# Shaping a minibinder for a bacterial DUF86 protein

The target is a bacterial DUF86 domain-containing protein.

Target sequence: MNSGDLQRIMHILTYCRDIESFIKRFGMDYQAFIMDRAYFNAVSMCILQIGELANGLSVEFREETKEQMQWDLIRGMRNWLAHAYTEMDENVIWETATNSIPVLLHFCKKVIAQVTNDKGL

Starting binder sequence: SERRAARREMARLLLDLLDRLDADADGDDDDDDAELRRMVRALADAYAASRPVLFERMVMRGIVTLAARRHPGLAGYVERTRRRVEELARQ

Structure prediction before any mutation:
């Protein structure tokens, strides 16, 4: 894993944590999510940025980790997010934020921990 | 099992979509067409292998959006494929 890949993984983790923080701040409540544009837009922006960062990961890193993370699928998000967030189904964004983001968060933590342990000998 | 049978059908539907996209192609792959086909194939492969799919509904929305933009004559077919796949996913 090169340093650019590590920087992108750390950024992805930051956005995952931001989503977690927004859920704590605004509430784990689908009705609150669809009724508050600030909540919806904050979460959607984080997911957009995660897609862009995933698209920047090296081919080597994606191949090495493909059994743990389907990067080809995550990268697909950039193709419709830029100007389509007002057309997005809030239910889809909500399920992504509440079901998928925790899995991605855990993966990013493991990658960073592995790099830290390897360097710490 | 019932879940594995549903996932095999989901994979078949996506491979059929891939065939339709290939038949509608103009010959030159640009980044968007290559990415569209990559996404459809990756999703089909994951379903065929009964692997969990992270961001499943988001990925499907991306496929529909990109396919409608790049292959407007297939927009209805792609939307019907999305609907059927999502129905099977709930079973």
């Amino acid at each position: 894993m090169n340093s650019g890949d590590l920087q992108r993984i750390m950024h992805i983790l930051t956005y995952c944590r931001d989503i977690e923080s927004f859920i704590k701040r605004f509430g784990m409540d689908y009705q609150a999510f669809i009724m508050d544009r600030a909540y919806f837009n904050a979460v959607s922006m984080c997911i957009l940025q995660i897609g862009e960062l995933a698209n920047g990961l090296s081919v080597e890193f994606r191949e090495e980790t493909k059994e743990q993370m389907q990067w080809d699928l995550i990268r697909g998000m950039r193709n419709w997010l830029a100007h389509a967030y007002t057309e997005m189904d809030e239910n889809v964004i909500w399920e992504t934020a509440t079901n998928s983001i925790p899995v991605l968060l855990h993966f990013c933590k493991k990658v960073i921990a592995q790099v830290t342990n390897d360097k710490g000998l | 099992s019932e879940r594995r049978a549903a996932r095999r059908e989901m994979a078949r539907l996506l491979l059929d979509l891939l065939d339709r996209l290939d038949a509608d192609a103009d010959g030159d792959d640009d980044d968007d067409d290559a990415e569209l086909r990559r996404m459809v194939r990756a999703l089909a492969d994951a379903y065929a292998a009964s692997r969990p799919v992270l961001f499943e509904r988001m990925v499907m929305r991306g496929i529909v959006t990109l396919a409608a933009r790049r292959h407007p004559g297939l927009a209805g077919y792609v939307e019907r494929t999305r609907r059927r796949v999502e129905e099977l996913a709930r079973q």

Every structure and every shift in binding described here comes from computation, and none has been measured.

## The hydrophobic centre

Round 1 edits the binder with Met58→Lys. Relative to the starting design, our first incumbent, it is predicted to bind far worse. Met58, in the binder's third helix, nestles among the target's Ile47, Met77, Trp80, Leu81, Val92, Ile93 and Thr96. With lysine there, no reliable bound structure emerges. The likely reason is the cost of burying a charge in such a greasy pocket.

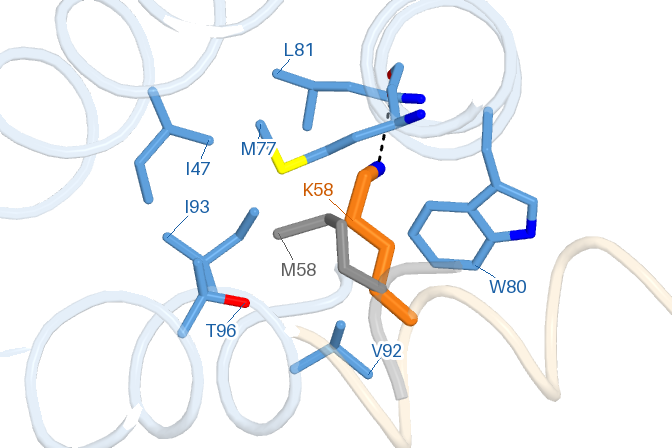
Met58→Lys, with the old side chain in gray, the new one in orange, and target residues including Met77, Trp80 and Ile93 in blue. In every panel, a dashed line is a polar contact in that particular model; the discussion ignores those that don't recur across predictions.

Round 2 tries Phe55→Trp + Met58→Phe. Modelling against the target places the pair below the incumbent. In the binder's loop, Trp55 keeps phenylalanine's neighbours but loses the backbone hydrogen bond to target Ser100, while Phe58 no longer reaches target Ile47. The bulkier rings may fit less well, though this round cannot divide the blame.

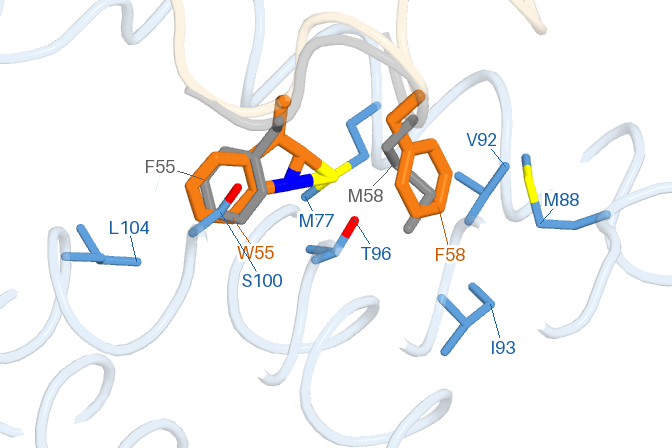
Phe55→Trp + Met58→Phe, with target Met77, Val92, Thr96 and Ser100.

Round 3 brings Phe55→Tyr + Val59→Asp. In the prediction, this variant seems to bind far less strongly than the incumbent. Phe55 normally sits against target Ile74, Met77, Thr96, Ser100, Ile101 and Leu104, and Val59, in the third helix, against target Leu73. The variant cannot be placed with any certainty. Both edits push polar groups toward largely nonpolar surface, so either could be responsible.

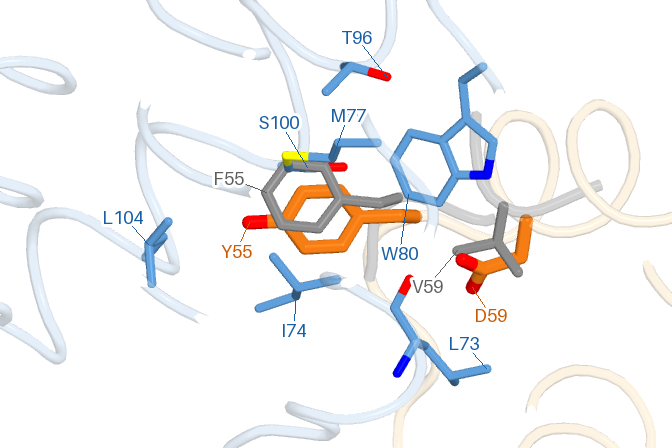
Phe55→Tyr + Val59→Asp, with target Leu73, Ile74, Met77 and Ser100.

## The loop and the helices on either side

Here's what Pro52→Glu + Thr65→Ser does in round 4: it raises predicted affinity, and both edits are carried forward. In the loop, Glu52 retains proline's backbone hydrogen bond to target Gln70. In the third helix, Thr65 rested on target Trp80, whereas Ser65 only grazes that residue and Ala84. Elsewhere, binder Arg69 meets target His83, and binder Phe55 loses its hydrogen bond to target Ser100. These mixed changes don't clearly explain the gain, and neither edit can claim it alone.

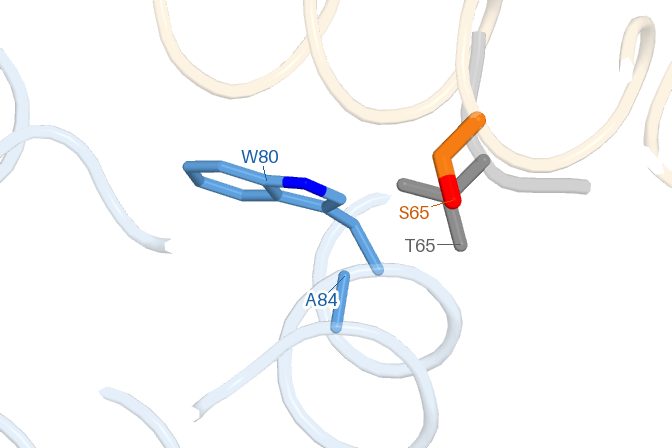
Thr65→Ser, with target Trp80 and Ala84.

Round 5 makes the loop edit Leu54→Pro, which is expected to bind worse than the new incumbent. Leucine touches target Met69, Ser100 and Val103; proline lets go of Ser100. A new salt bridge from binder Arg51 to target Glu67 does not make up the difference. Proline restricts the backbone and lacks an amide hydrogen, which may suit this part of the loop poorly.

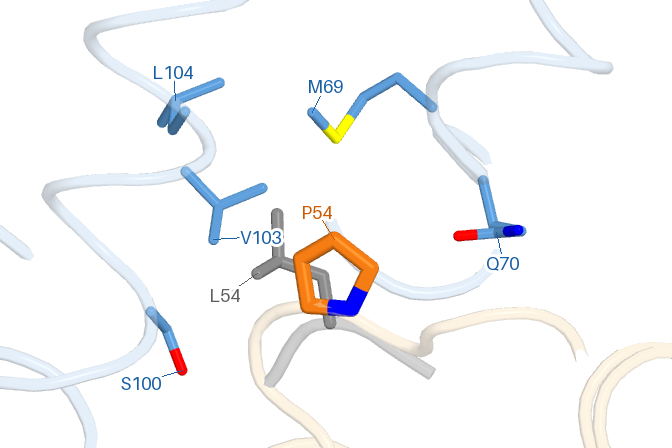
Leu54→Pro, with target Met69, Ser100 and Val103.

Round 6 tests Val59→Ala. The calculation puts it above the incumbent, so Ala59 joins Glu52 and Ser65. Alanine still touches target Leu73, and binder Phe55 regains its backbone hydrogen bond to target Ser100, although binder Ala42 and Met58 lose touch with target Leu73 and Ile47, respectively. A smaller side chain plausibly lets the helix and loop settle more comfortably.

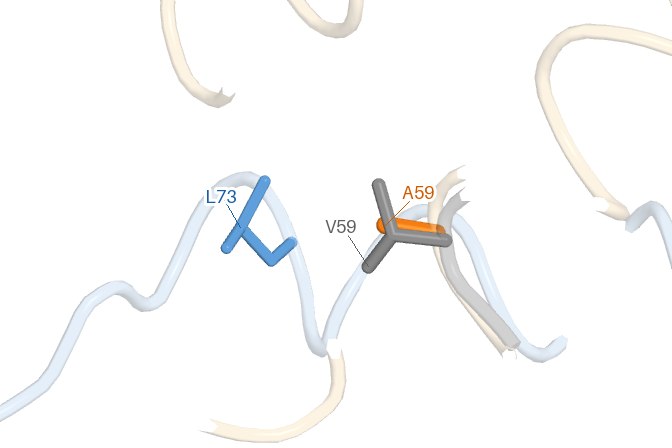
Val59→Ala, with target Leu73.

Round 7 moves to the binder's second helix with Ala42→Lys. This variant appears, as modelled, to bind less strongly than the incumbent. Alanine contacts target Asp72; lysine adds a salt bridge to it and reaches target Leu73 too. However, the hydrogen bond from binder Phe55 to target Ser100 disappears again. The long side chain may nudge the binder out of position, costing more than the charge pair earns.

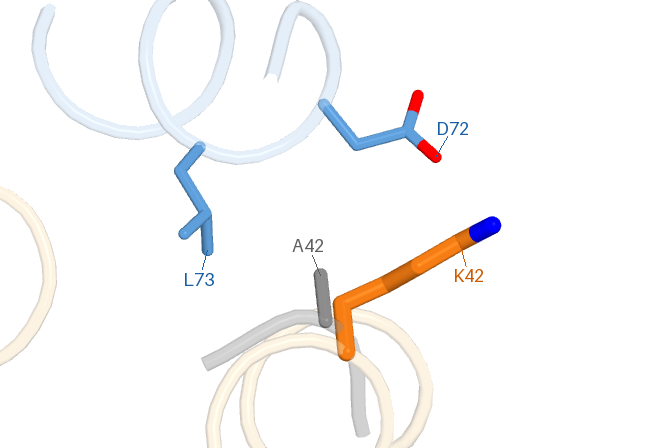
Ala42→Lys, with target Asp72 and Leu73.

In round 8, Arg38→His leaves predicted affinity about where it was, and the incumbent stays. Arg38, also in the second helix, forms a salt bridge with target Asp72 but lies near the target's positive Arg75. Histidine hydrogen-bonds to Asp72 instead and avoids that repulsion. Giving up an attraction and a repulsion together may be an even trade.

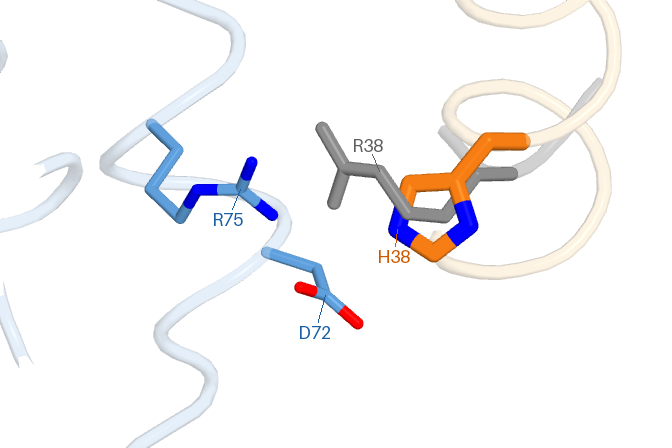
Arg38→His, with target Asp72 and Arg75.

## The pocket under the loop

Round 9 takes Phe55→Trp by itself. Compared with the incumbent, it is predicted to bind worse. Tryptophan spreads onto target Met69 and Leu73, but loses target Ile101 and the backbone hydrogen bond to Ser100. That bond also vanished with tryptophan in round 2, suggesting that the larger ring cannot sit the way phenylalanine does. Touching more of the target need not mean fitting it better.

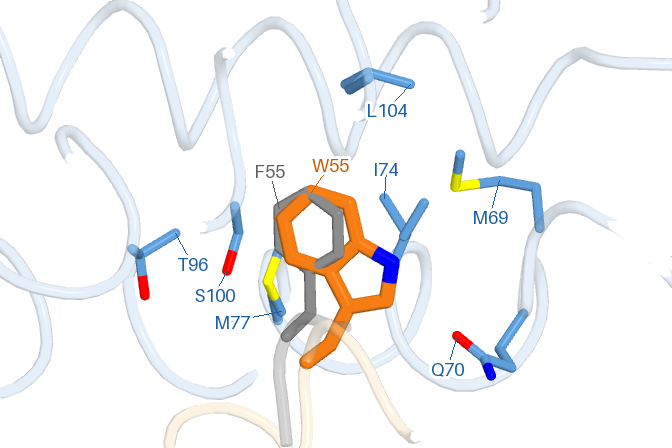
Phe55→Trp, with target Met69, Ile74, Met77 and Ser100.

Round 10 combines Leu54→Gln + Phe55→Asn, and its computed binding falls far below the incumbent's. The original pair covers a mostly hydrophobic stretch of the target, including Met69, Ile74, Met77, Val103 and Leu104. With two polar amides instead, no convincing complex forms in the model. Losing that nonpolar cover is the probable cause, though the two edits are not separated here.

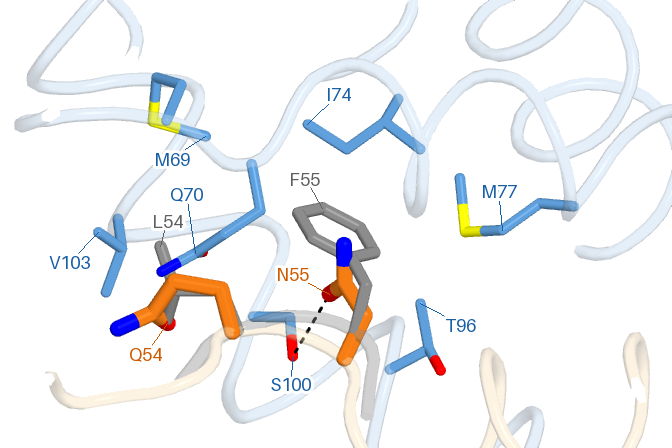
Leu54→Gln + Phe55→Asn, with target Met69, Ile74, Met77 and Val103.

## The charged rim

Round 11 introduces Arg57→Gln in the third helix. The prediction suggests it binds about as strongly as the incumbent, and it is not kept. Arginine hydrogen-bonds to target Asn91, forms a salt bridge with Glu95 and leans on both Val92 and Glu95. Glutamine preserves only the packing, so those polar links seem to add little, perhaps because water competes for them.

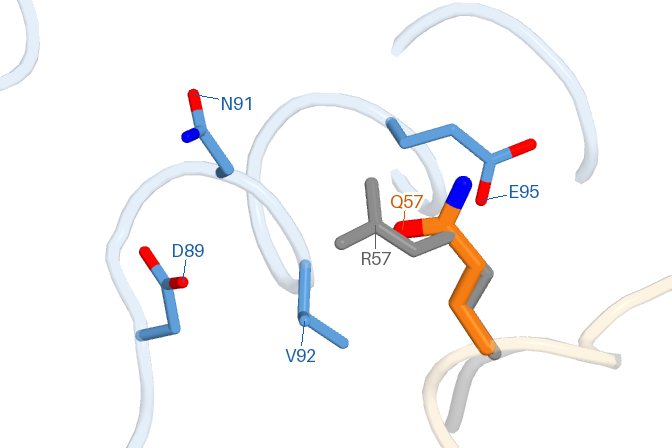
Arg57→Gln, with target Asp89, Asn91, Val92 and Glu95.

Round 12 applies Arg51→Gln + Gly62→Ala, which keeps computed affinity essentially unchanged. In the loop, Arg51 only brushes target Lys66, Glu67 and Gln70, while Gln51 hydrogen-bonds to the Glu67 backbone. In the third helix, Ala62 rests a methyl group on target Trp80, which glycine scarcely reached. The added contacts bring no evident net benefit, and neither edit is retained.

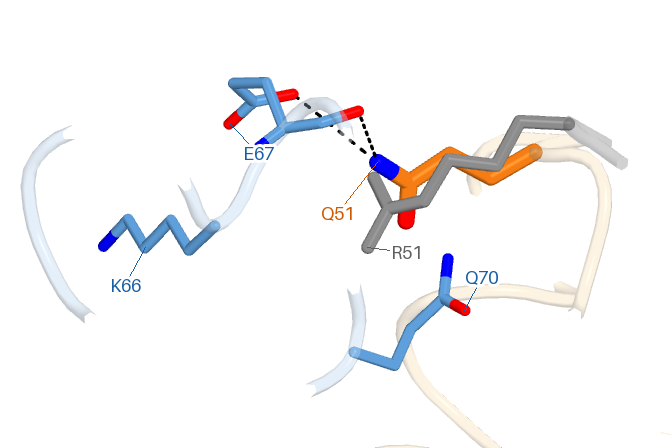
Arg51→Gln, with target Lys66, Glu67 and Gln70.

Round 13 is Arg57→Asp. Relative to the incumbent, it is expected to bind worse. Aspartate holds on to target Val92 but loses arginine's contacts with Asn91 and Glu95. Since neutral glutamine was tolerated, the missing salt bridge is unlikely to be the whole story. More probably, a short, negative side chain is unwelcome beside the target's Glu95.

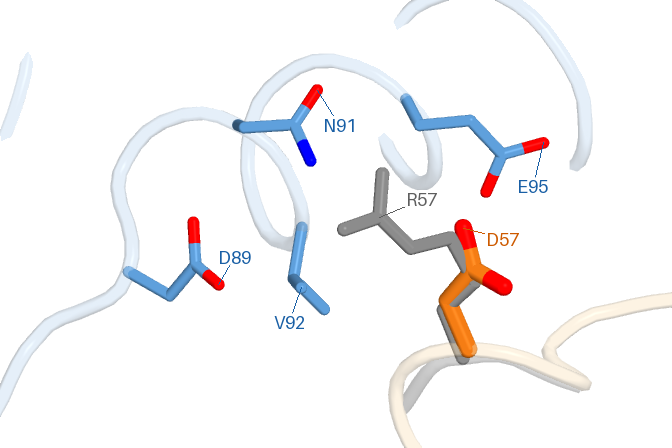
Arg57→Asp, with target Asp89, Asn91, Val92 and Glu95.

Round 14 pairs Glu35→Gln + Leu54→Ala. Modelling places it level with the incumbent, which stands. In the second helix, Glu35 skims target Arg75, Gly76 and Asn79, whereas Gln35 settles against Gly76. Ala54 keeps target Ser100 and Val103 but gives up Met69. Binder Ala42 and Ala46 gain contacts, while binder Met58 loses target Leu81. The edits could both be neutral, or they could cancel.

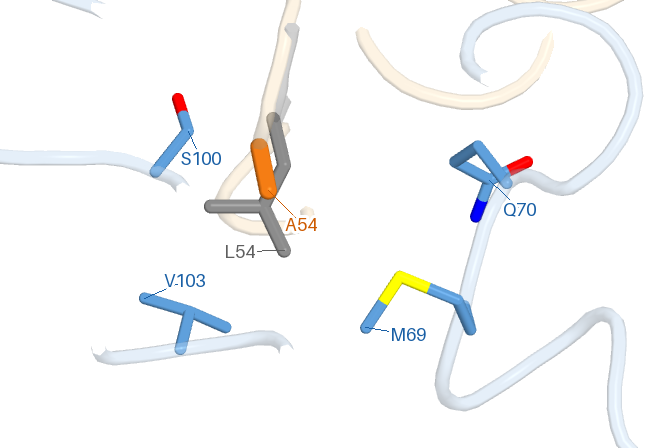
Leu54→Ala, with target Met69, Gln70, Ser100 and Val103.

Round 15 swaps one positive residue for another with Arg51→Lys. As modelled, the variant seems to bind about as strongly as the incumbent, so arginine remains. Lysine turns a glancing contact into a salt bridge with target Glu67. As in round 12, a new polar link from this loop position appears to be worth little.

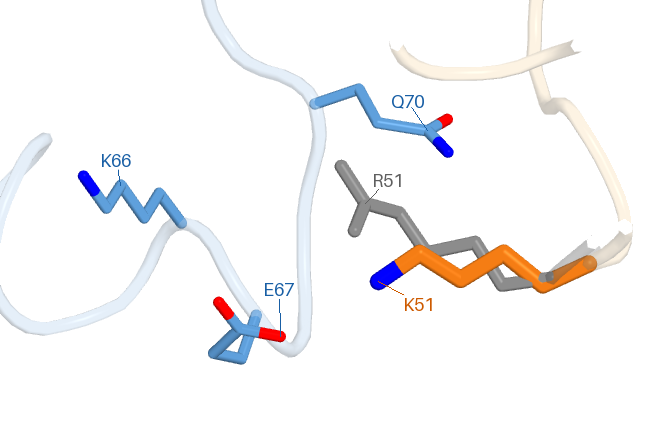
Arg51→Lys, with target Lys66, Glu67 and Gln70.

## The nonpolar patch and its edges

Here's what Phe55→Glu does in round 16: it sharply lowers predicted affinity. Phenylalanine fills the pocket lined by target Ile74, Met77, Ile101 and Leu104, and the glutamate variant yields no trustworthy bound arrangement. This single edit shows how much depends on position 55. It probably both removes the ring's packing and asks a charge to shed its water.

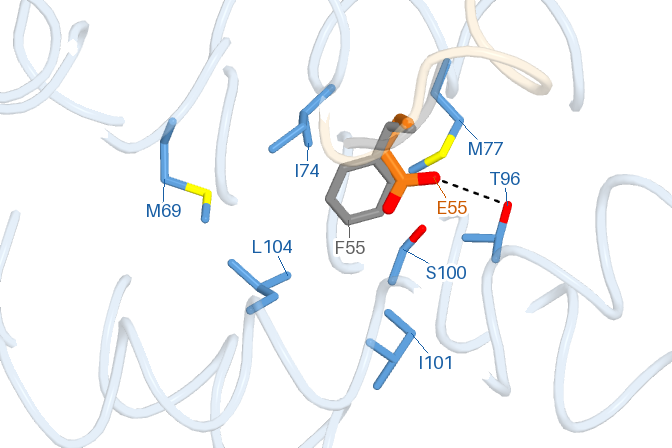
Phe55→Glu, with target Ile74, Met77, Ile101 and Leu104.

Round 17 tries Ala42→Ile + Ala59→Met. Against the incumbent, it is predicted to bind far worse. Ile42 adds target Leu73 to its Asp72 contact, and Met59 extends from target Leu73 to Gly76, but binder Phe55 loses its hydrogen bond to target Ser100. Extra bulk around Leu73 may wedge the partners out of alignment. That would agree with rounds 6 and 7, although neither edit is isolated here.

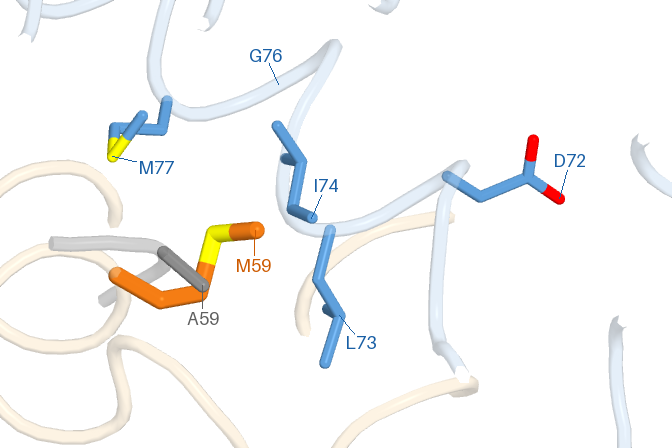
Ala59→Met, with target Asp72, Leu73, Gly76 and Met77.

Round 18 tests Leu54→Ala alone. The calculation places it above the incumbent, and it is kept. Alanine again retains target Ser100 and Val103 while releasing Met69. Binder Val53 now touches target Gln70, binder Arg61 lies against target Asp89, and binder Ser65 hydrogen-bonds to the backbone of target Asn79. In exchange, the binder loses Arg38's packing with target Asp72, Glu52's hydrogen bond to target Gln70 and Arg57's salt bridge to target Glu95. The smaller residue may allow a better overall seating, and the result hints that Glu35→Gln masked this benefit in round 14.

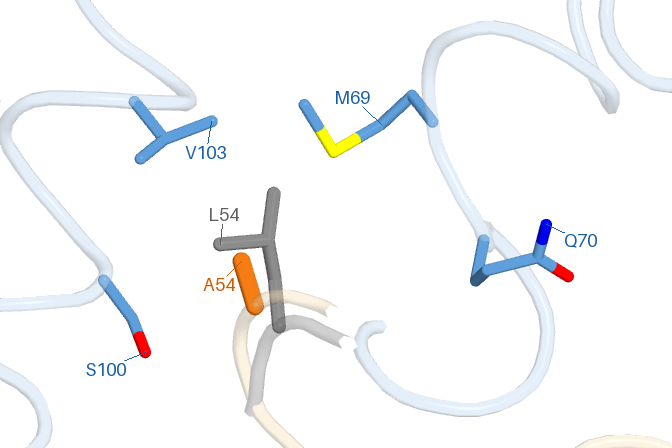
Leu54→Ala, with target Met69, Gln70, Ser100 and Val103.

## The whole interface

The best design overall comes from round 18 and carries Pro52→Glu + Leu54→Ala + Val59→Ala + Thr65→Ser. It is predicted to bind far better than the starting design, with a confidently modelled interface.

Final binder sequence: SERRAARREMARLLLDLLDRLDADADGDDDDDDAELRRMVRALADAYAASREVAFERMAMRGIVSLAARRHPGLAGYVERTRRRVEELARQ

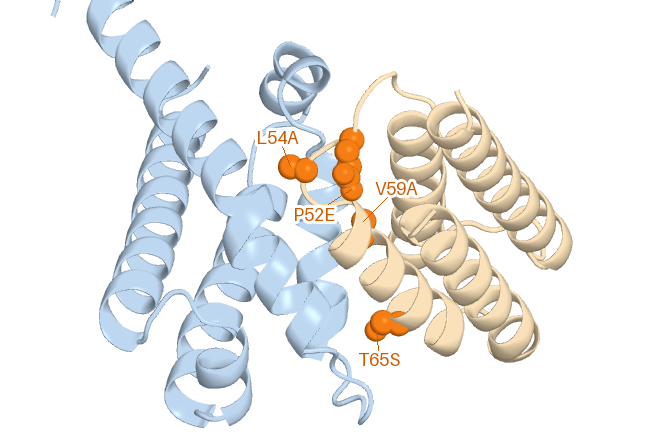
The final complex, with the target in pale blue, the binder in pale orange and the side chains that differ from the start as orange spheres.

The predictions favor a binder built on two hydrophobic anchors. Phe55 sits among target Ile74, Met77, Ile101 and Leu104, with its backbone bonded to Ser100, and Met58 lies against target Met77, Val92, Ile93 and Thr96. Beside these anchors they favor small side chains, with alanine at binder positions 42, 54 and 59. Glu52 and Ser65 are supported only as a pair.

Polar contacts ring the final model: binder Glu35 pairs with target Arg78, binder Arg61 with target Asp89, and binder Arg69 with target His83, though none was tested on its own. Binder positions 38, 51 and 57 accept some other polar residues with little predicted change.

What the predictions advise against is a charge at either anchor, tryptophan at 55, proline at 54, aspartate at 57, and added bulk facing the target's Leu73. This target appears to want its two pockets filled snugly, with the neighbouring side chains small enough to let the anchors settle.